The target is a glycoside hydrolase family 25 protein from Chitinophagaceae, and the sequence shown may be only one of its domains.

Target sequence: MDLLPGDLAPVLDVETYTGNDIDAFLNEIEVWLKLVEAHYGIKPVLYSNAAFYNQYLHDRFSDYPLWVAHYQNRDKPRVDREWQFWQHSETGRVNGIRGKVDFNVFNGDSASFEALRIPLKNR

Starting binder, 67 residues: MSLERPASLDFEDLPPRVRGRPYRAVILGADGRPILAPADDRAELERVLRRLAAAGADRISVIIILD

Computed backbone of the complex, before any changes:
Amino acid sequence: MDLLPGDLAPVLDVETYTGNDIDAFLNEIEVWLKLVEAHYGIKPVLYSNAAFYNQYLHDRFSDYPLWVAHYQNRDKPRVDREWQFWQHSETGRVNGIRGKVDFNVFNGDSASFEALRIPLKNR
Amino acid sequence: MSLERPASLDFEDLPPRVRGRPYRAVILGADGRPILAPADDRAELERVLRRLAAAGADRISVIIILD
């Protein structure tokens, strides 16, 4: 992982679990989050869909910034916490872009967004 | 690359809390670097997205910030 100052904080995409030991899975996520925070000096962002977050992630990781995917509500994502990014569409398309165009809303102003960008290194 | 369809950005997809308010758009590509675009209207946002497509962008997240 080689992000630079000015990039958005690292984003960990956690939307599925297929193992047989949920506690071991959550422990691995916790280790990753702590290592990345120590490396970059900023908390990483958790990305998940609302159902998976509510079921598996909330109890341990509610103090991390949340990027939540939820498409059914028009007003807000169905999570019982403050969120930072809400992906409300994945159906955007632009000619010449082969992949998806996702649409998101940030829950804050420009200053709050800047706080989620990797800071300059201390010297 | 196929250009037989114009870019389709449906501002009707914006949530009601954003609609009709001034906003800024931040665009993330696969490299995670935000591109701050002063896109408080559809035409400017489409122009930025077309520029990224011409540069070979593969996957994009559009983030709306209410200011």

Every structure here, and every verdict of ahead, behind or level, is computed; none has been measured.

What happens when the starting design, our first parent, takes L9F, A57L, I65G and D67N together? In the binder, loop residue L9 packs against the target's V94, and A57 only grazes G96 and I97. Strand residue I65 fills a nonpolar patch at F106, D109 and F113, while D67 hydrogen-bonds to S110. The combination comes out far behind in the prediction, and the parent stays. The model finds no dependable placement for the changed binder, so there are no new contacts to read. Glycine's lack of a side chain at 65 may contribute, but four replacements share the result.

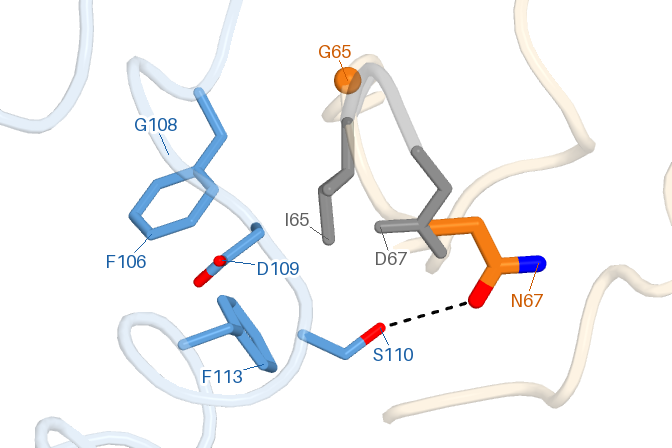
Binder replacements I65G and D67N near target residues F106, G108, D109, S110 and F113, with old side chains gray, new ones orange and the target blue. Only one of the repeated predictions is pictured each time, with dashes for its possible hydrogen bonds; the discussion ignores those that don't recur across predictions.

Can the binder's last strand spare a charge and take a larger ring? The trial pairs R59Q with L66F. R59 lies lightly against the target's I97 and K100; L66 makes only slight contact with G108 and D109. The pair comes out level in the prediction, so the parent is kept. F66 now packs on V105, but R17 and V18, elsewhere in the binder, lose their contacts with W83 and V105. The gain and the losses may offset each other.

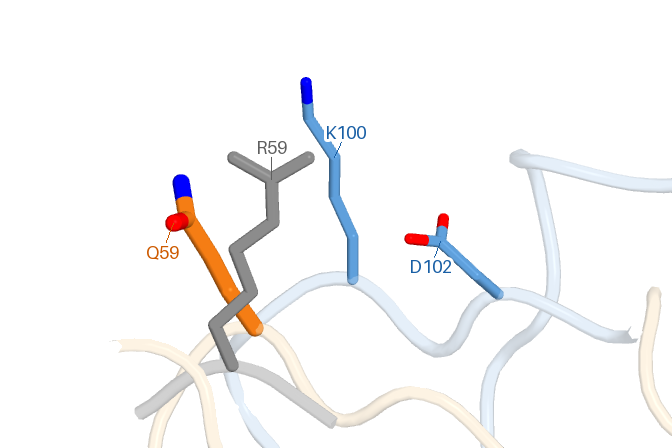
Binder replacement R59Q beside target residues K100 and D102.

How much does the salt bridge from the binder's R33 to the target's D7 matter? One trial replaces this loop residue through R33Y and adds A53L on the helix, where A53 packs on G96 and I97. Again the prediction is level, and the parent remains. Y33 still packs on D7 and also meets G6, though without the charge pairing; L53 keeps I97 only. Binder R59 gains a salt bridge with D102, which may help balance the loss.

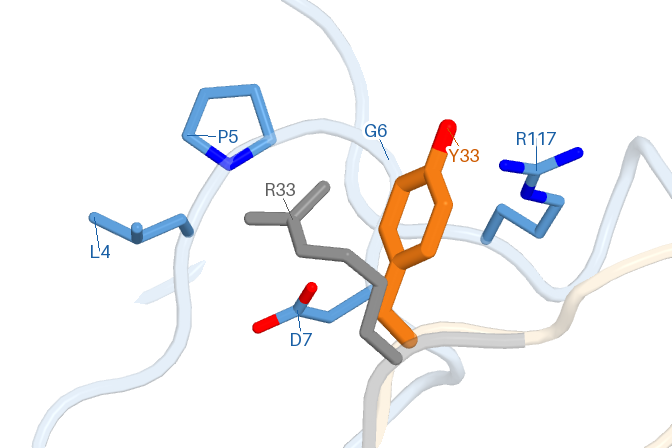
Binder replacement R33Y among target residues L4, P5, G6, D7 and R117.

Now consider R19Y with I63V. Binder R19 sits in a loop near the target's R74, like charge facing like charge, and strand residue I63 packs on W67 and F85. Does easing the one and trimming the other help? Neither ahead nor behind: the trial is level, and the parent carries on. Y19 hydrogen-bonds to R74, while V63 keeps F85 but loses W67. Valine is smaller yet still nonpolar, which may be why the cost stays modest.

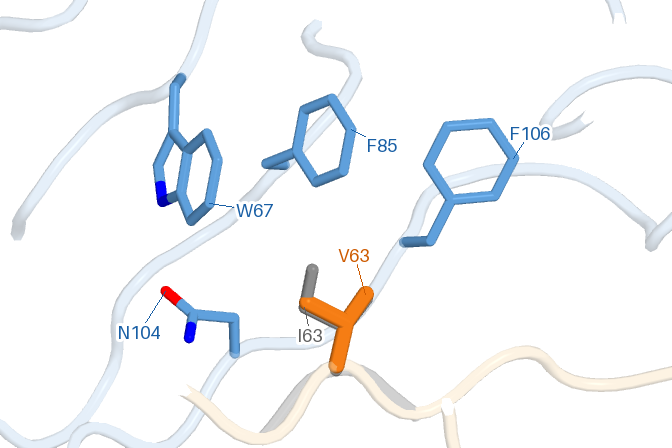
Binder replacement I63V near target residues W67, F85, N104 and F106.

If tyrosine can stand in for R33, can a short polar residue? This trial makes R33N, together with R5K at a loop position that has no steady contact. It too comes out level, and nothing carries forward. N33 only brushes G6, D7 and R117, but the backbone of K5 hydrogen-bonds to N95 and binder D13 now packs on F103. Those new contacts may compensate for the lost salt bridge.

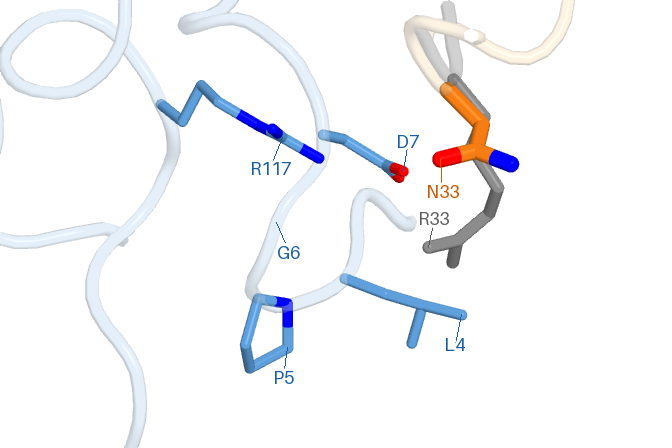
Binder replacement R33N among target residues L4, P5, G6, D7 and R117.

What about the loop facing the target's H88? L14F enlarges a residue that barely meets R74 and H88, while R17S removes a side chain that packs on W83. The trial comes out ahead in the prediction, so both replacements enter the new parent. F14 packs on H88 and F103, whereas S17 has no steady contact. The broad aromatic side chain probably helps by covering more nonpolar surface, though the two changes are not separated.

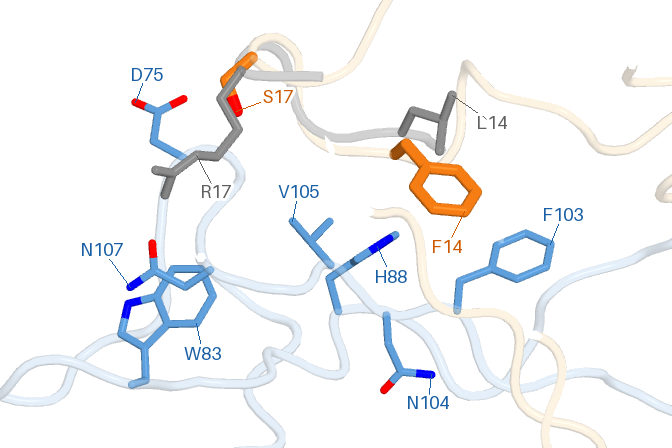
Binder replacements L14F and R17S near target residues D75, W83, H88, F103, N104, V105 and N107.

Are the binder's strand residues interchangeable if they stay similar in size? L36I, I60V, I63T and I64V put that to the test. L36 grazes E114 and R117; I60 pairs backbone to backbone with D102; I63 packs on W67, F85, N104 and F106; I64 makes backbone bonds with N104 and F106. The set comes out behind, and the parent stays. V64 keeps its bonds, but V60 loses its pairing and T63 loses W67. Threonine's polarity may suit this nonpolar site poorly, although the other changes share the blame.

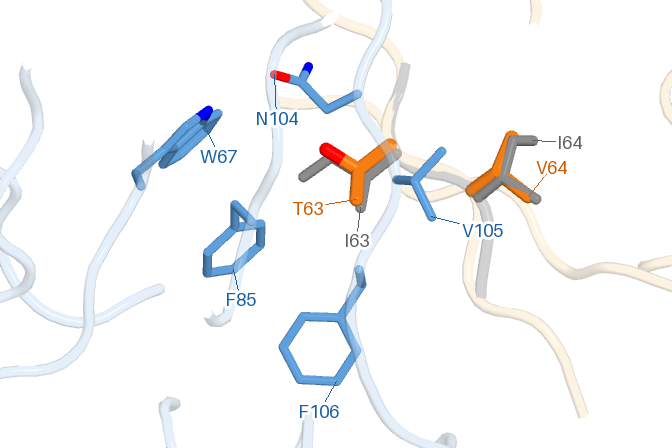
Binder replacements I63T and I64V near target residues W67, F85, N104, V105 and F106.

Is any nonpolar residue good enough at binder position 14? F14I replaces the ring that packs on H88 and F103. Alongside it come D31S, at a loop residue touching L3 and D7; S61P, beside D102 and N104; and L66F, near G108 and D109. This trial finishes behind in the prediction, leaving the parent unchanged. I14 barely reaches H88, and binder R33 loses its salt bridge with D7. F66 gains V105, but apparently not enough to compensate.

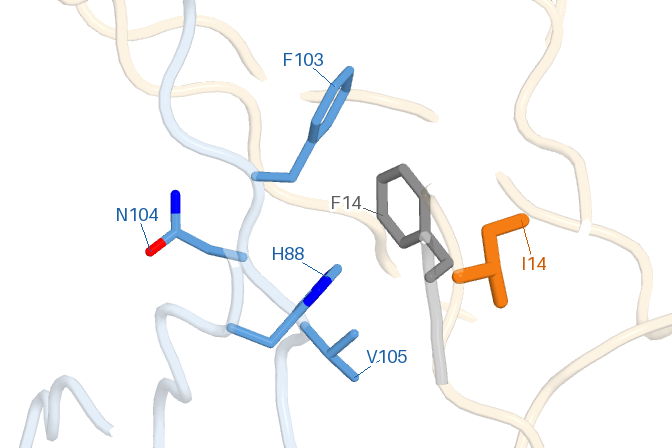
Binder replacement F14I near target residues H88, F103, N104 and V105.

Then what if the same ring gives way to proline? F14P joins A7V, D13A and D31S. A7 has no steady contact, D13 uses its backbone to bond with H88 and packs on F103, and D31 lies lightly by L3 and D7. The result comes out ahead, and all four replacements become part of the parent. P14 packs on V105, V7 packs on N95, and R33 gains a hydrogen bond to the backbone of P5. Other contacts disappear, including the one from E46 to V94, so the contacts do not single out a cause.

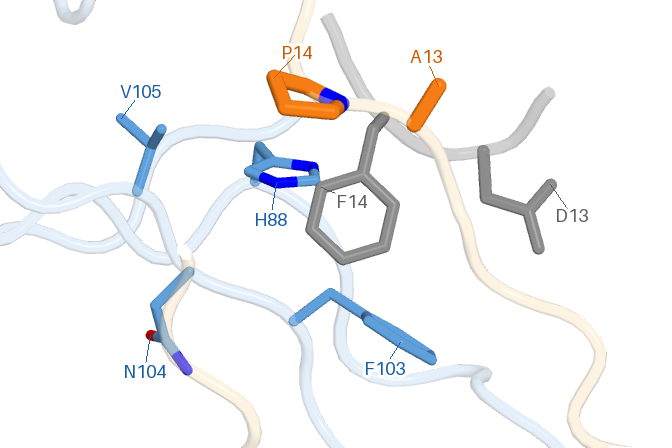
Binder replacements F14P and D13A near target residues H88, F103, N104 and V105.

Does position 14 need proline itself, or just something small and nonpolar? P14V asks this while S31Q alters the loop residue near L3 and D7. The answer comes out far behind in the prediction, so P14 and S31 stay. V14 and Q31 both lack steady contacts, and R33 loses its bond to P5's backbone. Since valine is also nonpolar, greasiness alone does not appear to satisfy this position.

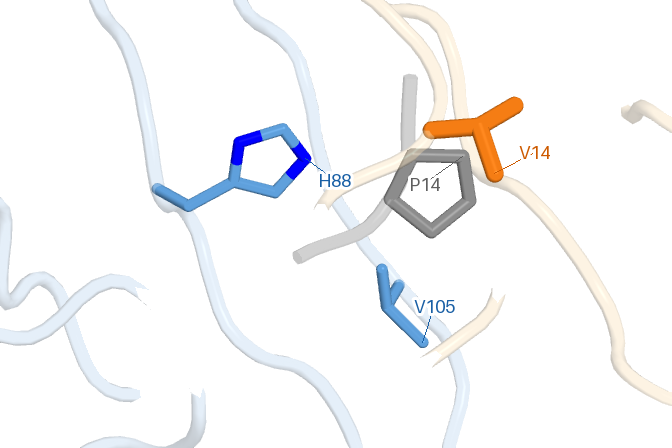
Binder replacement P14V beside target residues H88 and V105.

Could a negative charge next door pair with the target's R74? P15E replaces a loop proline that packs on W86 and H88, and V7I lengthens a side chain resting on N95. The pair comes out behind, and the parent holds. E15 only grazes R74, having left W86 and H88; I7 loses N95, and S61 loses W67. The likely lesson is that a nearby opposite charge does not make up for lost nonpolar packing.

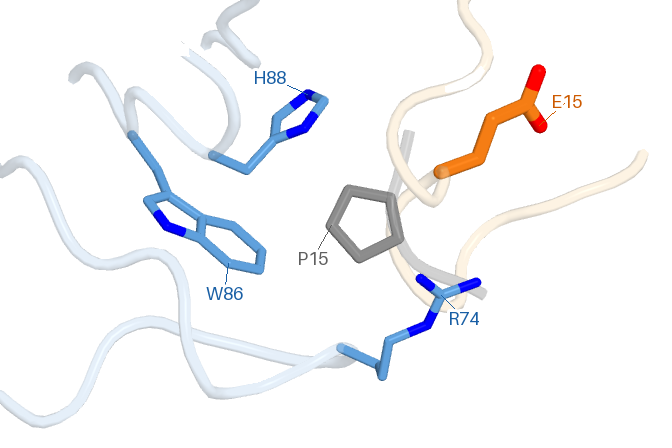
Binder replacement P15E near target residues R74, W86 and H88.

What can a longer polar side chain do in the middle of the binder's strand? S61Q extends a residue that packs on W67 and hydrogen-bonds to D102; I64L changes one whose listed contacts are backbone bonds to N104 and F106. Together they come out ahead, giving a new parent. Q61 keeps W67 and D102 and adds hydrogen bonds to Q87 and N104, while L64's bonds are unchanged. Glutamine's length and polarity plausibly explain much of the gain.

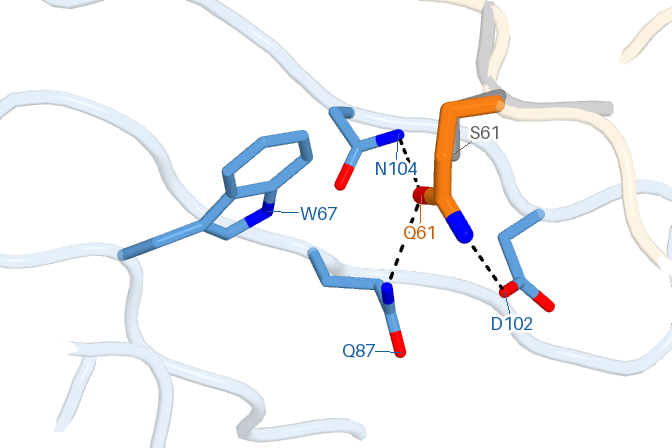
Binder replacement S61Q among target residues W67, Q87, D102 and N104.

Would a branched side chain suit the helix better? L49I acts where L49 packs on V94, and L64V changes the strand residue just introduced. The trial comes out ahead in the prediction, and both replacements are kept. I49 holds V94 and adds V101, another nonpolar partner, which may help. V64's backbone bonds stay the same. Elsewhere, S8 gains N95 and D10 gains G92, so the credit remains shared.

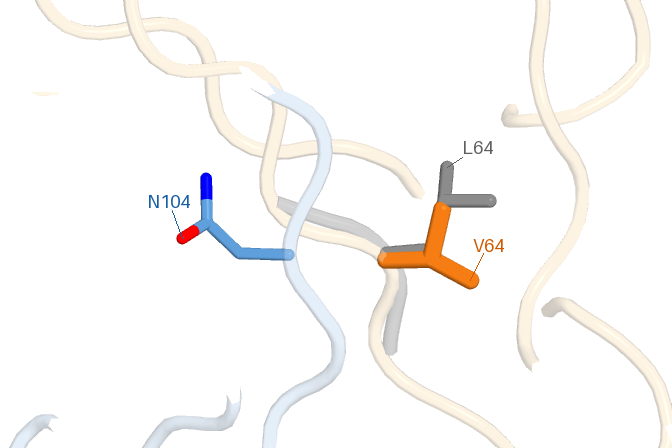
Binder replacement L64V beside target residue N104.

How much does this parent rely on its polar contacts around N95 and D102? S8D, R50V, R59Q and I60S test them together. S8 and R50 both hydrogen-bond to the backbone of N95, R59 forms a salt bridge with D102, and I60 pairs through its backbone with K100 and D102. The set falls far behind, and the parent survives. The modelled binder shifts: D8 only grazes F103, V50 packs on G96 and I97, Q59 meets I97, and S60 keeps D102 alone. Losing R59's charge may hurt now that it has a salt bridge to lose, unlike in the earlier level trial.

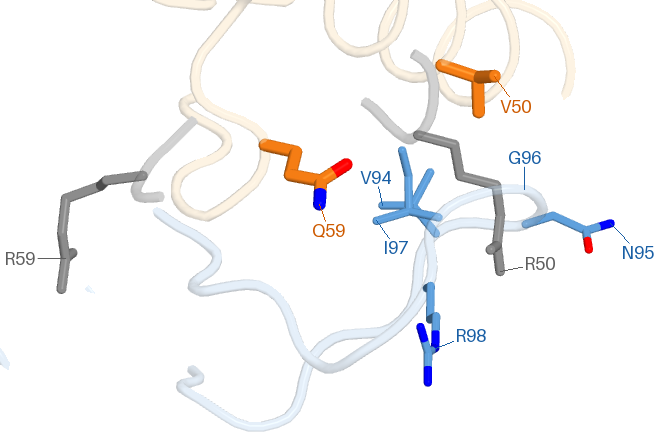
Binder replacements R50V and R59Q, with the old binder laid onto the new pose, near target residues V94, N95, G96, I97 and R98.

Can the nonpolar anchors be cut back or charged? L9D replaces a residue packed on V94 and F103, E46L changes a helix contact with V94, I49L undoes the contact pattern at V94 and V101, and I65A shortens the residue at F106, D109 and F113. This comes out far behind, with the parent unchanged. The binder shifts again; D9 merely touches N95, and A65 barely meets F106. A charge at 9 and a smaller side chain at 65 both reduce nonpolar packing, a likely but unseparated cause.

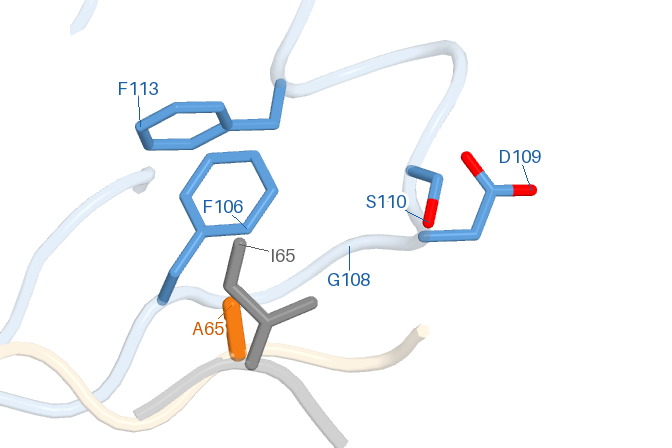
Binder replacement I65A near target residues F106, G108, D109, S110 and F113.

Do gentler swaps fare better when they come with a charge on the helix? F11Y alters a ring packed on F103; E12Q alters a residue bonded to S89 and T91; E46A trims the contact with V94; A53E replaces a small residue packed on I97. The prediction puts them far behind, and the parent remains. Y11 gains V94 and Q12 keeps S89 but loses T91, while A46 and E53 touch only lightly. The binder also shifts. Charged E53 is probably a poor match for nonpolar I97, though it is not tested alone.

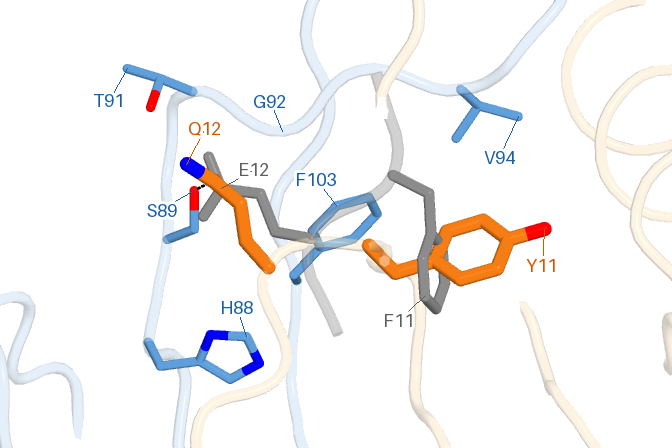
Binder replacements E12Q and F11Y near target residues H88, S89, T91, G92, V94 and F103.

And can a large ring replace D58, whose backbone pairs with K100's? D58Y comes with E46Q, at the helix residue packed on V94. The trial comes out behind, so the parent stands. Neither Y58 nor Q46 has a steady contact, although V7 and V62 gain N95 and V101. The lost backbone pairing may matter most, but the two changes cannot be told apart.

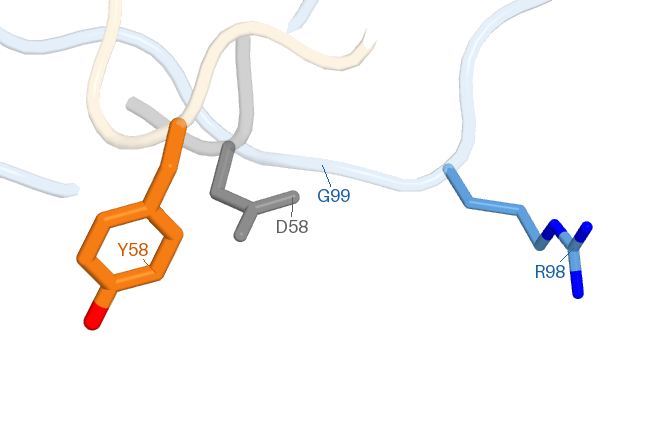
Binder replacement D58Y near target residues R98 and G99.

The overall best is therefore the parent that gained I49 and V64, and it comes out far ahead of the starting design in the prediction.

Final binder: MSLERPVSLDFEAPPPSVRGRPYRAVILGASGRPILAPADDRAELERVIRRLAAAGADRIQVIVILD

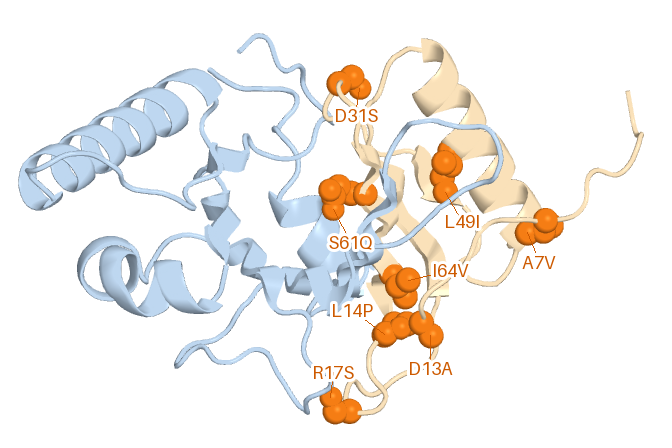
The whole final complex, with the target pale blue, the binder pale orange and side chains that differ from the start shown as orange spheres.

So what does this target want from a binder? The predictions favor a strand, binder residues 60 to 65, pairing with the target's K100 to F106. Position 61 does best with a long, polar glutamine reaching W67, Q87, D102 and N104. Positions 63 and 65 favor bulky nonpolar side chains against W67, F85, F106 and F113; valine at 63 is tolerated, while threonine there, and glycine or alanine at 65, appear only in losing combinations.

Around V94, V101 and F103, they favor nonpolar residues at 9 and 49, with isoleucine at 49. Prolines at 14 and 15 suit V105, W86 and H88; isoleucine and valine at 14, and glutamate at 15, belong to trials that fall behind. Charge helps most plausibly where it has a partner, as R59 has in D102. R33 pairs with D7, yet its replacements come out level, so that contact looks less critical.

What should be avoided? Chiefly, charge against the nonpolar patches, shortened anchors, and disruption near N95 and K100. Most of these warnings come from combined replacements, so they are leads to test one at a time, not settled rules.